Mutations in an antibody Fv directed against ribosomal protein eL27

A phenylalanine ends the chain of eL27, a protein of the large ribosomal subunit in amniotes, and its ring lies within the loop-rich site examined here. Every structure below was computed, and every gain, loss or lack of change in binding was likewise an estimate, not a measurement.

Target sequence: MGKFMKPGKVVLVLAGRYSGRKAVIVKNIDDGTSDRPYSHALVAGIDRYPRKVTAAMGKKKIAKRSKIKSFVKVYNYNHLMPTRYSVDIPLDKTVVNKDVFRDPALKRKARREAKVKFEEKYKTGKNKWFFQKLRF

Starting Fv: VH: QVQLQQSGSEMARPGASVKLPCKASGDTSTILLIHWVKQRHGHGPEWIGNILSLDGVSNYAEKFKNKVTLTVDRSSRTVYMHLSRLTSEDSAVYYCTRREFKTTLFYWGQGTSLTVSS VL: DILMTQTPLSLPVSLGDQASISCRSSQNLVDDDGQTFLEWYLQRPGQSPKLLIYKASNRFSGVPDRFSGSGSGTDFTLKISRVEAEDLGIYYCFQYFLRPYTFGGGTKLEIK

Here is the predicted structure of the unmutated complex.
């Protein structure tokens, strides 16, 4: 259980606003905290997935279709479903951490960091499964 | 419309093992999160665990961790629940359910009635 | 484990009566976003359970408006404004806030 919830692990969100979305574990907290006395994790995920692009498209159209809307959120483990997939997307932990939820400006910066790093990874063509919207 | 097909009845002897199928109909490209629920006669339901069809990753209630193994055959879109070292306490109806990601535990199979007797 | 306690265990009614079923959880079922992880199910004889109410108060698609759910935190109520014959059976509350997910012991709604 905690073995699957390590930084870089891809998870499915099972409940709430982002149910059905994929996210990556940023920080796992297997033993809980005083304010959340259960296993939980900070995740960064994809709210709006990028659209498919082809080599025939112009650079402007490719850039527009490659945009990602991200989210950051803390979930208890029971609302995350681990997958076999992992991604190597280096998020700056001084920007993306649990403290950002105290301040809307910090939360916006954290979402932007995730967005930028996800878009950079998407453009490499790697980890295609992470960037594809799932059917349920 | 029924989307989950289960066997109706299964019989087994104490000490044996059994493998209960749950077959999903519909689009083969869809990802399934299948939950299993045990209900003994005259008792309320108990959640056993779940399995993701994508990769077979499973979670179990601690009570069932050494009794139950969940597997998936993606080509046939069938989830299996394997029960081992059967006793009379394992006699129950076993439901599989498919969760919609906006709601929970909505699509229920008809249940498999397992009888364990000598 | 989160204990789910339902009252009453049996609720005899006449058709057309109002019915009220209580469910208490041993822990708060509301997350940081204000979402409540509580559902109500009806199990008619010989059938699998059917979802009535999700997130404590939202009727599932196709559920008649005579069913209403209320409550938050640890105390929850299901009300049926006018009981019909199709409403008879066993009602379960269900939490999915923490694993293992747990059901209440049930409330049997039956004719006097």

Antibody residues are marked HC (heavy chain) or LC (light chain) and numbered sequentially along each chain. Unmarked residues belong to the target. Each variant was made from, and compared with, the best design so far.

HC F101L with LC Q35N was expected to leave binding as it was. In CDR-H3, leucine kept the phenylalanine's contacts with Leu14, Gly20 and Phe136 and its backbone hydrogen bond to Ser19, although packing against Ser19 was lost. In CDR-L1, asparagine gave up the glutamine's faint contact with Gly16 and Arg17. Neither mutation was kept.

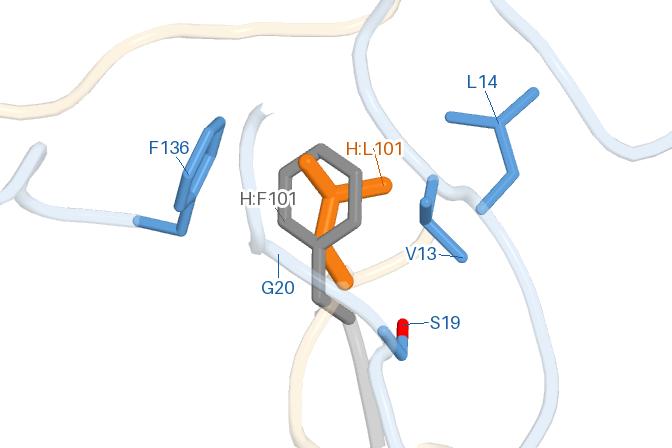
HC F101L near Leu14, Ser19, Gly20 and Phe136, with the old side chain gray, the new one orange and target residues blue. The close-ups each come from a single predicted structure, whose polar contacts are dashed; the discussion ignores those that don't recur across predictions.

The LC R99F variant was a stronger predicted binder than the starting design and was carried forward. This CDR-L3 arginine had rested against Asn78 and formed a backbone hydrogen bond with it. Phenylalanine lost the bond but touched both Asn78 and Met1, while LC Phe97 gained a backbone hydrogen bond to Asn78 and LC Tyr101 settled against it. The uncharged ring may have helped the whole loop fit around this asparagine.

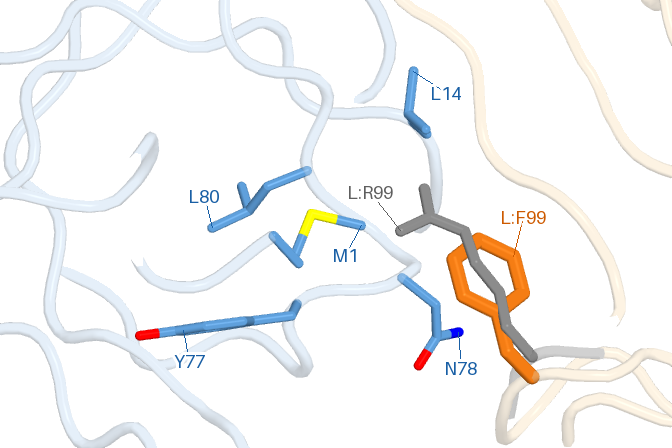
LC R99F near Met1, Tyr77 and Asn78.

Put simply, LC Q35E made the modelled Fv stick more tightly, and it was retained. Where glutamine had grazed Gly16 and Arg17, glutamate lay against Gly16, and LC Asp31 gained a salt bridge to Lys73. Another negative charge in CDR-L1 plausibly suited this basic surface.

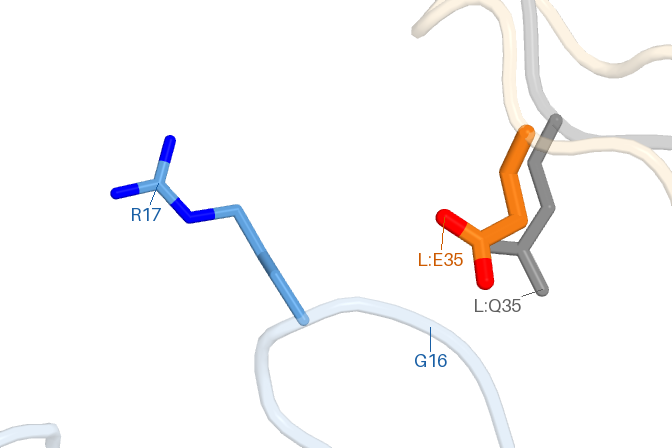
LC Q35E beside Gly16 and Arg17.

When HC N50W was assessed, the Fv was predicted to underperform the best design so far by a wide margin. The CDR-H2 asparagine had only brushed Met81. Tryptophan engaged Leu14 and Met81, but HC Leu52 lost Leu12, and HC Leu54 lost Thr83 and Trp129. The bulky ring apparently made its contacts at its neighbours' expense.

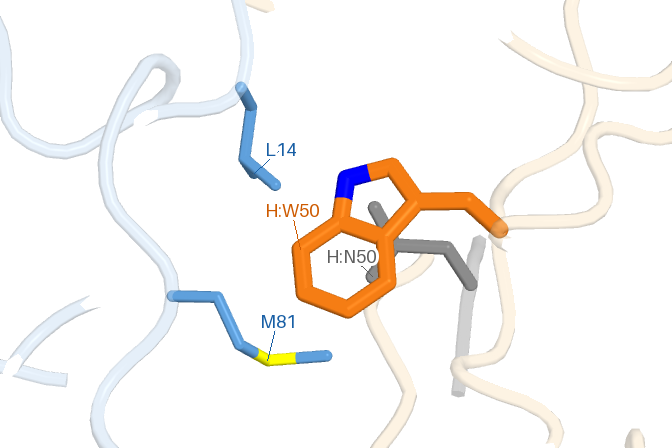
HC N50W beside Leu14 and Met81.

Against the target, the HC I31V variant was computed to perform on par with the best design so far and was not adopted. In CDR-H1, valine lost the isoleucine's contact with Leu134 but still touched Phe136 and kept the main-chain hydrogen bond with Arg135. The extra methyl group of isoleucine therefore seemed dispensable.

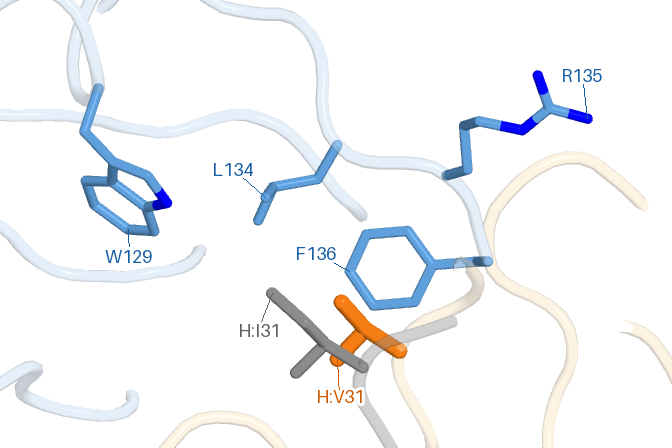
HC I31V near Leu134, Arg135 and Phe136.

HC T28P with HC K102R was expected to improve binding, and both were carried forward. HC position 28, in CDR-H1, had no lasting target contact before or after. In CDR-H3, the lysine had none either, whereas arginine approached the like charges of Arg21 and Lys133. LC Tyr101 gained a hydrogen bond to Asn78, but the contacts did not readily explain the improvement, and neither mutation could be credited alone.

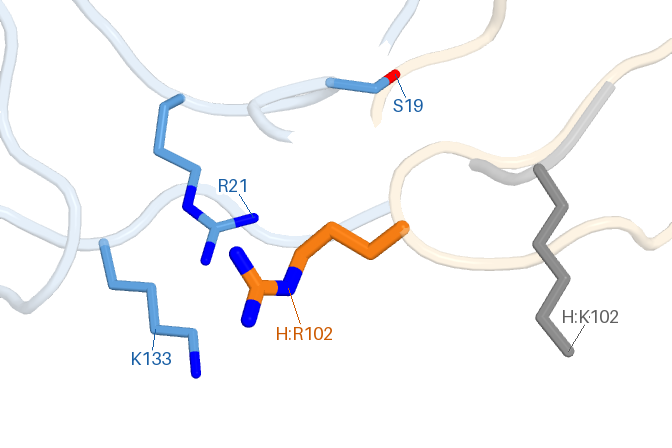
HC K102R near Ser19, Arg21 and Lys133, with the previous Fv overlaid on the new pose.

The variant combining HC D55K and HC N59V was a much weaker predicted binder than the best design so far. In CDR-H2, aspartate had formed a salt bridge with Arg84 and a hydrogen bond to its backbone, and lysine replaced these with a like charge. Valine lost the asparagine's marginal contacts with Met1 and Met81, and LC Tyr101 lost its hydrogen bonds to Asn78. Charge reversal was the likelier cause, although it was not tested separately.

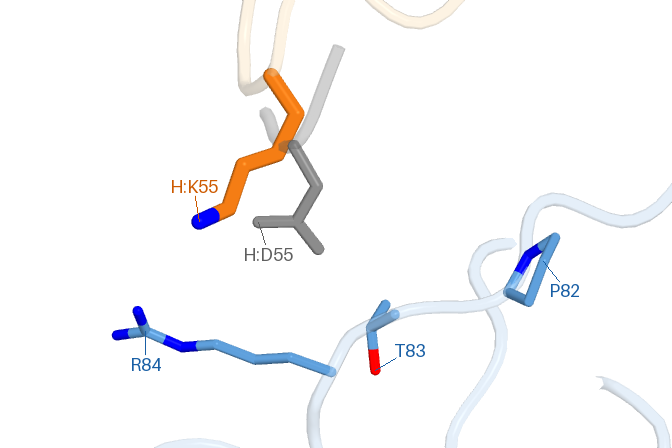
HC D55K near Pro82, Thr83 and Arg84.

HC L54Y with LC L98I made the modelled Fv stick far less tightly. The CDR-H2 leucine had lain against Thr83 and Trp129. Tyrosine instead touched and hydrogen-bonded to Tyr85 and Trp129, while HC Asp55 lost its salt bridge to Arg84. In CDR-L3, isoleucine kept the leucine's contact with Tyr38 but lost Asn76. The new hydrogen bonds apparently did not compensate, and either mutation could have been responsible.

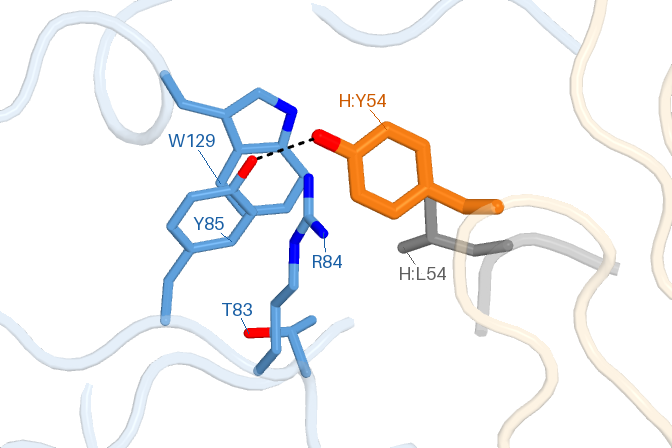
HC L54Y near Thr83, Arg84, Tyr85 and Trp129.

On assessment of HC S58A, the Fv was predicted to perform like the best design so far, and serine stayed. Neither residue at this CDR-H2 position made a persistent contact with the target, which may explain why removing the hydroxyl mattered little.

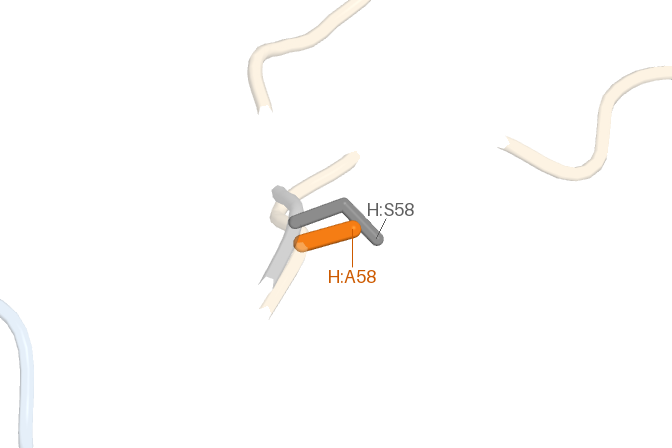
HC S58A, with no target residue close enough to be drawn.

Against the target, the HC I31F variant was computed to perform far worse than the best design so far. Phenylalanine preserved the isoleucine's contacts with Leu134, Arg135 and Phe136. Elsewhere, despite some new packing, the salt bridge from HC Asp55 to Arg84 and a hydrogen bond from LC Glu35 to the Arg17 backbone disappeared. Accommodating the ring may have shifted the Fv on the target.

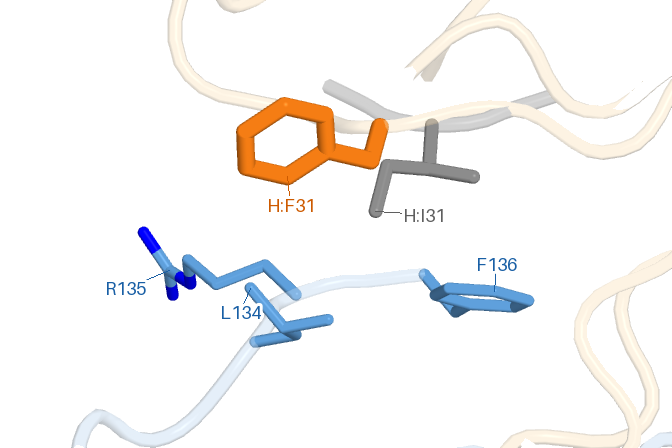
HC I31F beside Leu134, Arg135 and Phe136.

HC I31M was expected to weaken binding. Local contacts again survived, but LC Asp33 lost its packing against Lys73, LC Leu98 left Asn76, and LC Tyr101 lost a hydrogen bond to Asn78. Together with the valine and phenylalanine results, this suggested a preference for a compact, beta-branched side chain.

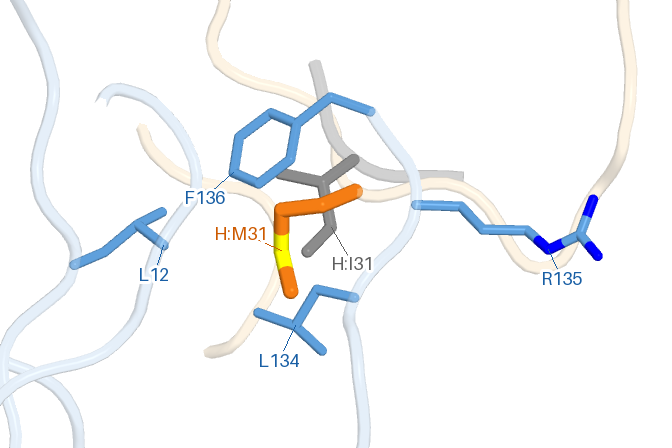
HC I31M near Leu12, Leu134, Arg135 and Phe136.

The HC L54F variant was a weaker predicted binder than the best design so far. Phenylalanine kept the leucine's contacts with Thr83 and Trp129 and added Tyr85, but HC Asp55 lost both its salt bridge and its hydrogen bond to Arg84. As with tyrosine, a ring here seemed to disturb the adjacent aspartate.

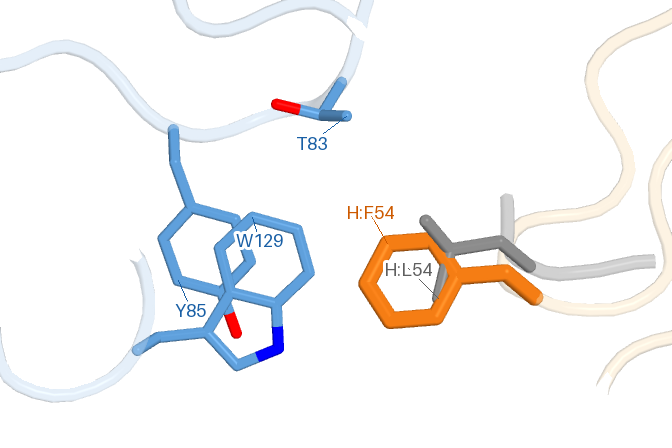
HC L54F beside Thr83, Tyr85 and Trp129.

In short, LC F97S loosened the modelled hold on the target. Serine maintained the CDR-L3 backbone hydrogen bonds to Asn76 and Asn78 but lost the phenylalanine's contact with Tyr38, and LC Tyr101 lost a hydrogen bond to Asn78. The meeting of the aromatic rings had probably helped to seat the loop.

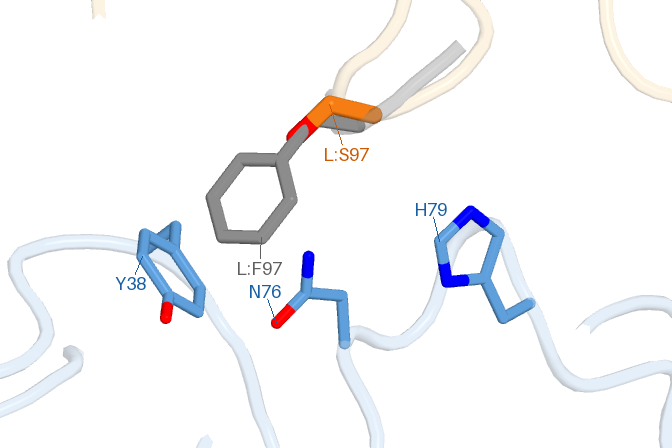
LC F97S near Tyr38, Asn76 and His79.

With HC L52Q, the Fv was predicted to fall far short of the best design so far. The CDR-H2 leucine had spanned Leu12 and Met81, whereas glutamine reached only Met81. A polar amide probably suited this hydrophobic patch poorly, and new CDR-L1 contacts with Ala15 and Gly16 did not make up the difference.

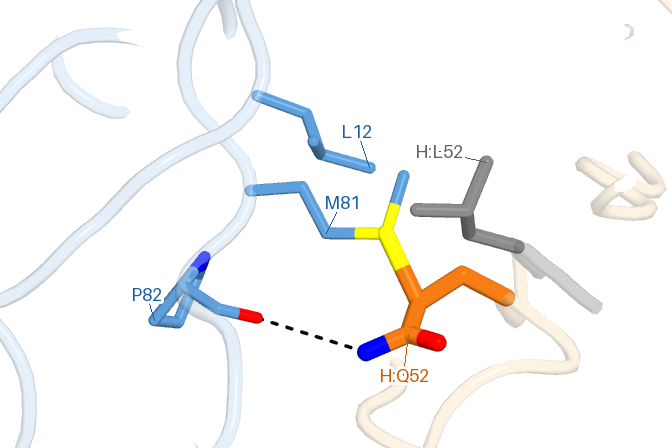
HC L52Q near Leu12, Met81 and Pro82.

Against the target, the LC F97I variant was computed to perform much worse than the best design so far. Isoleucine lost Tyr38 and exchanged the backbone hydrogen bonds to Asn76 and Asn78 for bonding to His79. Serine had kept those bonds at a smaller cost, so beta-branching may have distorted the loop in addition to removing the ring.

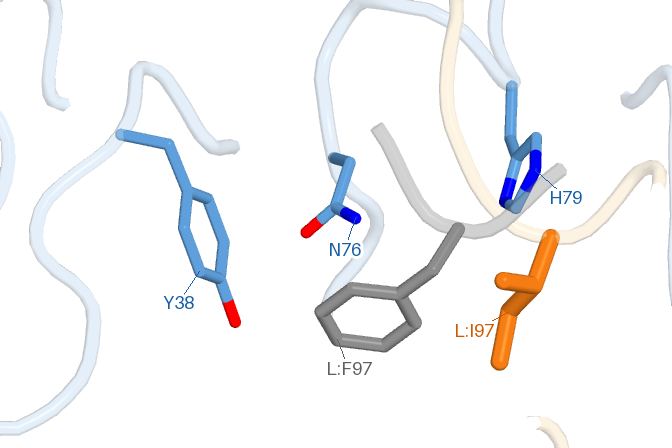
LC F97I near Tyr38, Asn76 and His79.

LC L98P was expected to weaken binding greatly. Leucine had nestled against Tyr38 and Asn76, while proline only skimmed Asn76 and Asn78. Neighbouring LC Phe97 lost its backbone hydrogen bond to Asn78, HC Asp55 its salt bridge to Arg84, and LC Glu35 its bond to Arg17. Proline's constrained backbone may have reshaped CDR-L3.

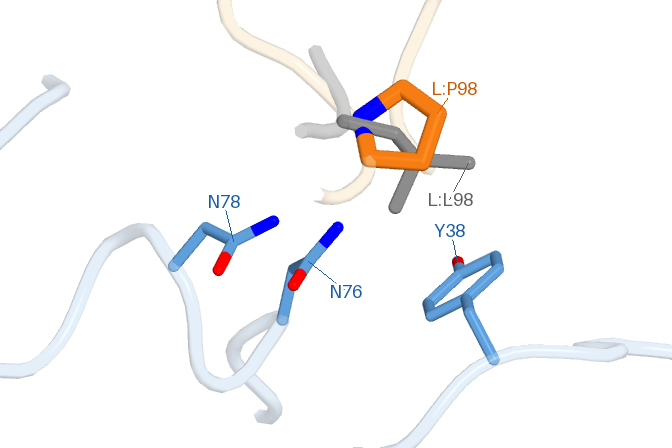
LC L98P near Tyr38, Asn76 and Asn78.

The best design overall carried HC T28P, HC K102R, LC Q35E and LC R99F. It was predicted to bind far better than the starting Fv, and its interface was modelled with confidence.

Final Fv: VH: QVQLQQSGSEMARPGASVKLPCKASGDPSTILLIHWVKQRHGHGPEWIGNILSLDGVSNYAEKFKNKVTLTVDRSSRTVYMHLSRLTSEDSAVYYCTRREFRTTLFYWGQGTSLTVSS VL: DILMTQTPLSLPVSLGDQASISCRSSQNLVDDDGETFLEWYLQRPGQSPKLLIYKASNRFSGVPDRFSGSGSGTDFTLKISRVEAEDLGIYYCFQYFLFPYTFGGGTKLEIK

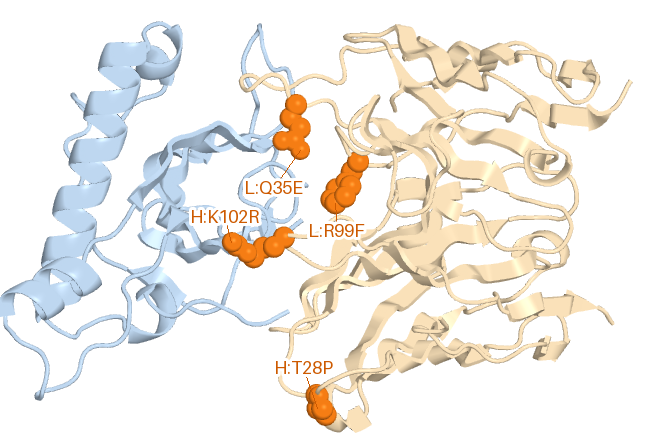
The final complex, with the target pale blue, the Fv pale orange and the mutated side chains as orange spheres.

In the heavy chain, the predictions favored modest aliphatic side chains: isoleucine or valine at HC 31 beside Phe136, leucine at HC 52 against Leu12 and Met81, and leucine at HC 54 against Thr83 and Trp129. They also favored keeping HC Asp55 paired with Arg84. In the light chain, they favored an acidic CDR-L1, including LC Glu35, facing Arg17, Arg36 and Lys73. The preferred CDR-L3 placed LC Phe97 and LC Leu98 against Tyr38, and LC Phe99 and LC Tyr101 at Asn78, with its backbone bonded to Asn76 and Asn78. The predictions argued against aromatic bulk at HC 31, 50 and 54, methionine at HC 31, a polar amide at HC 52, removal of the ring at LC 97, proline at LC 98 and, probably, a positive charge at HC 55.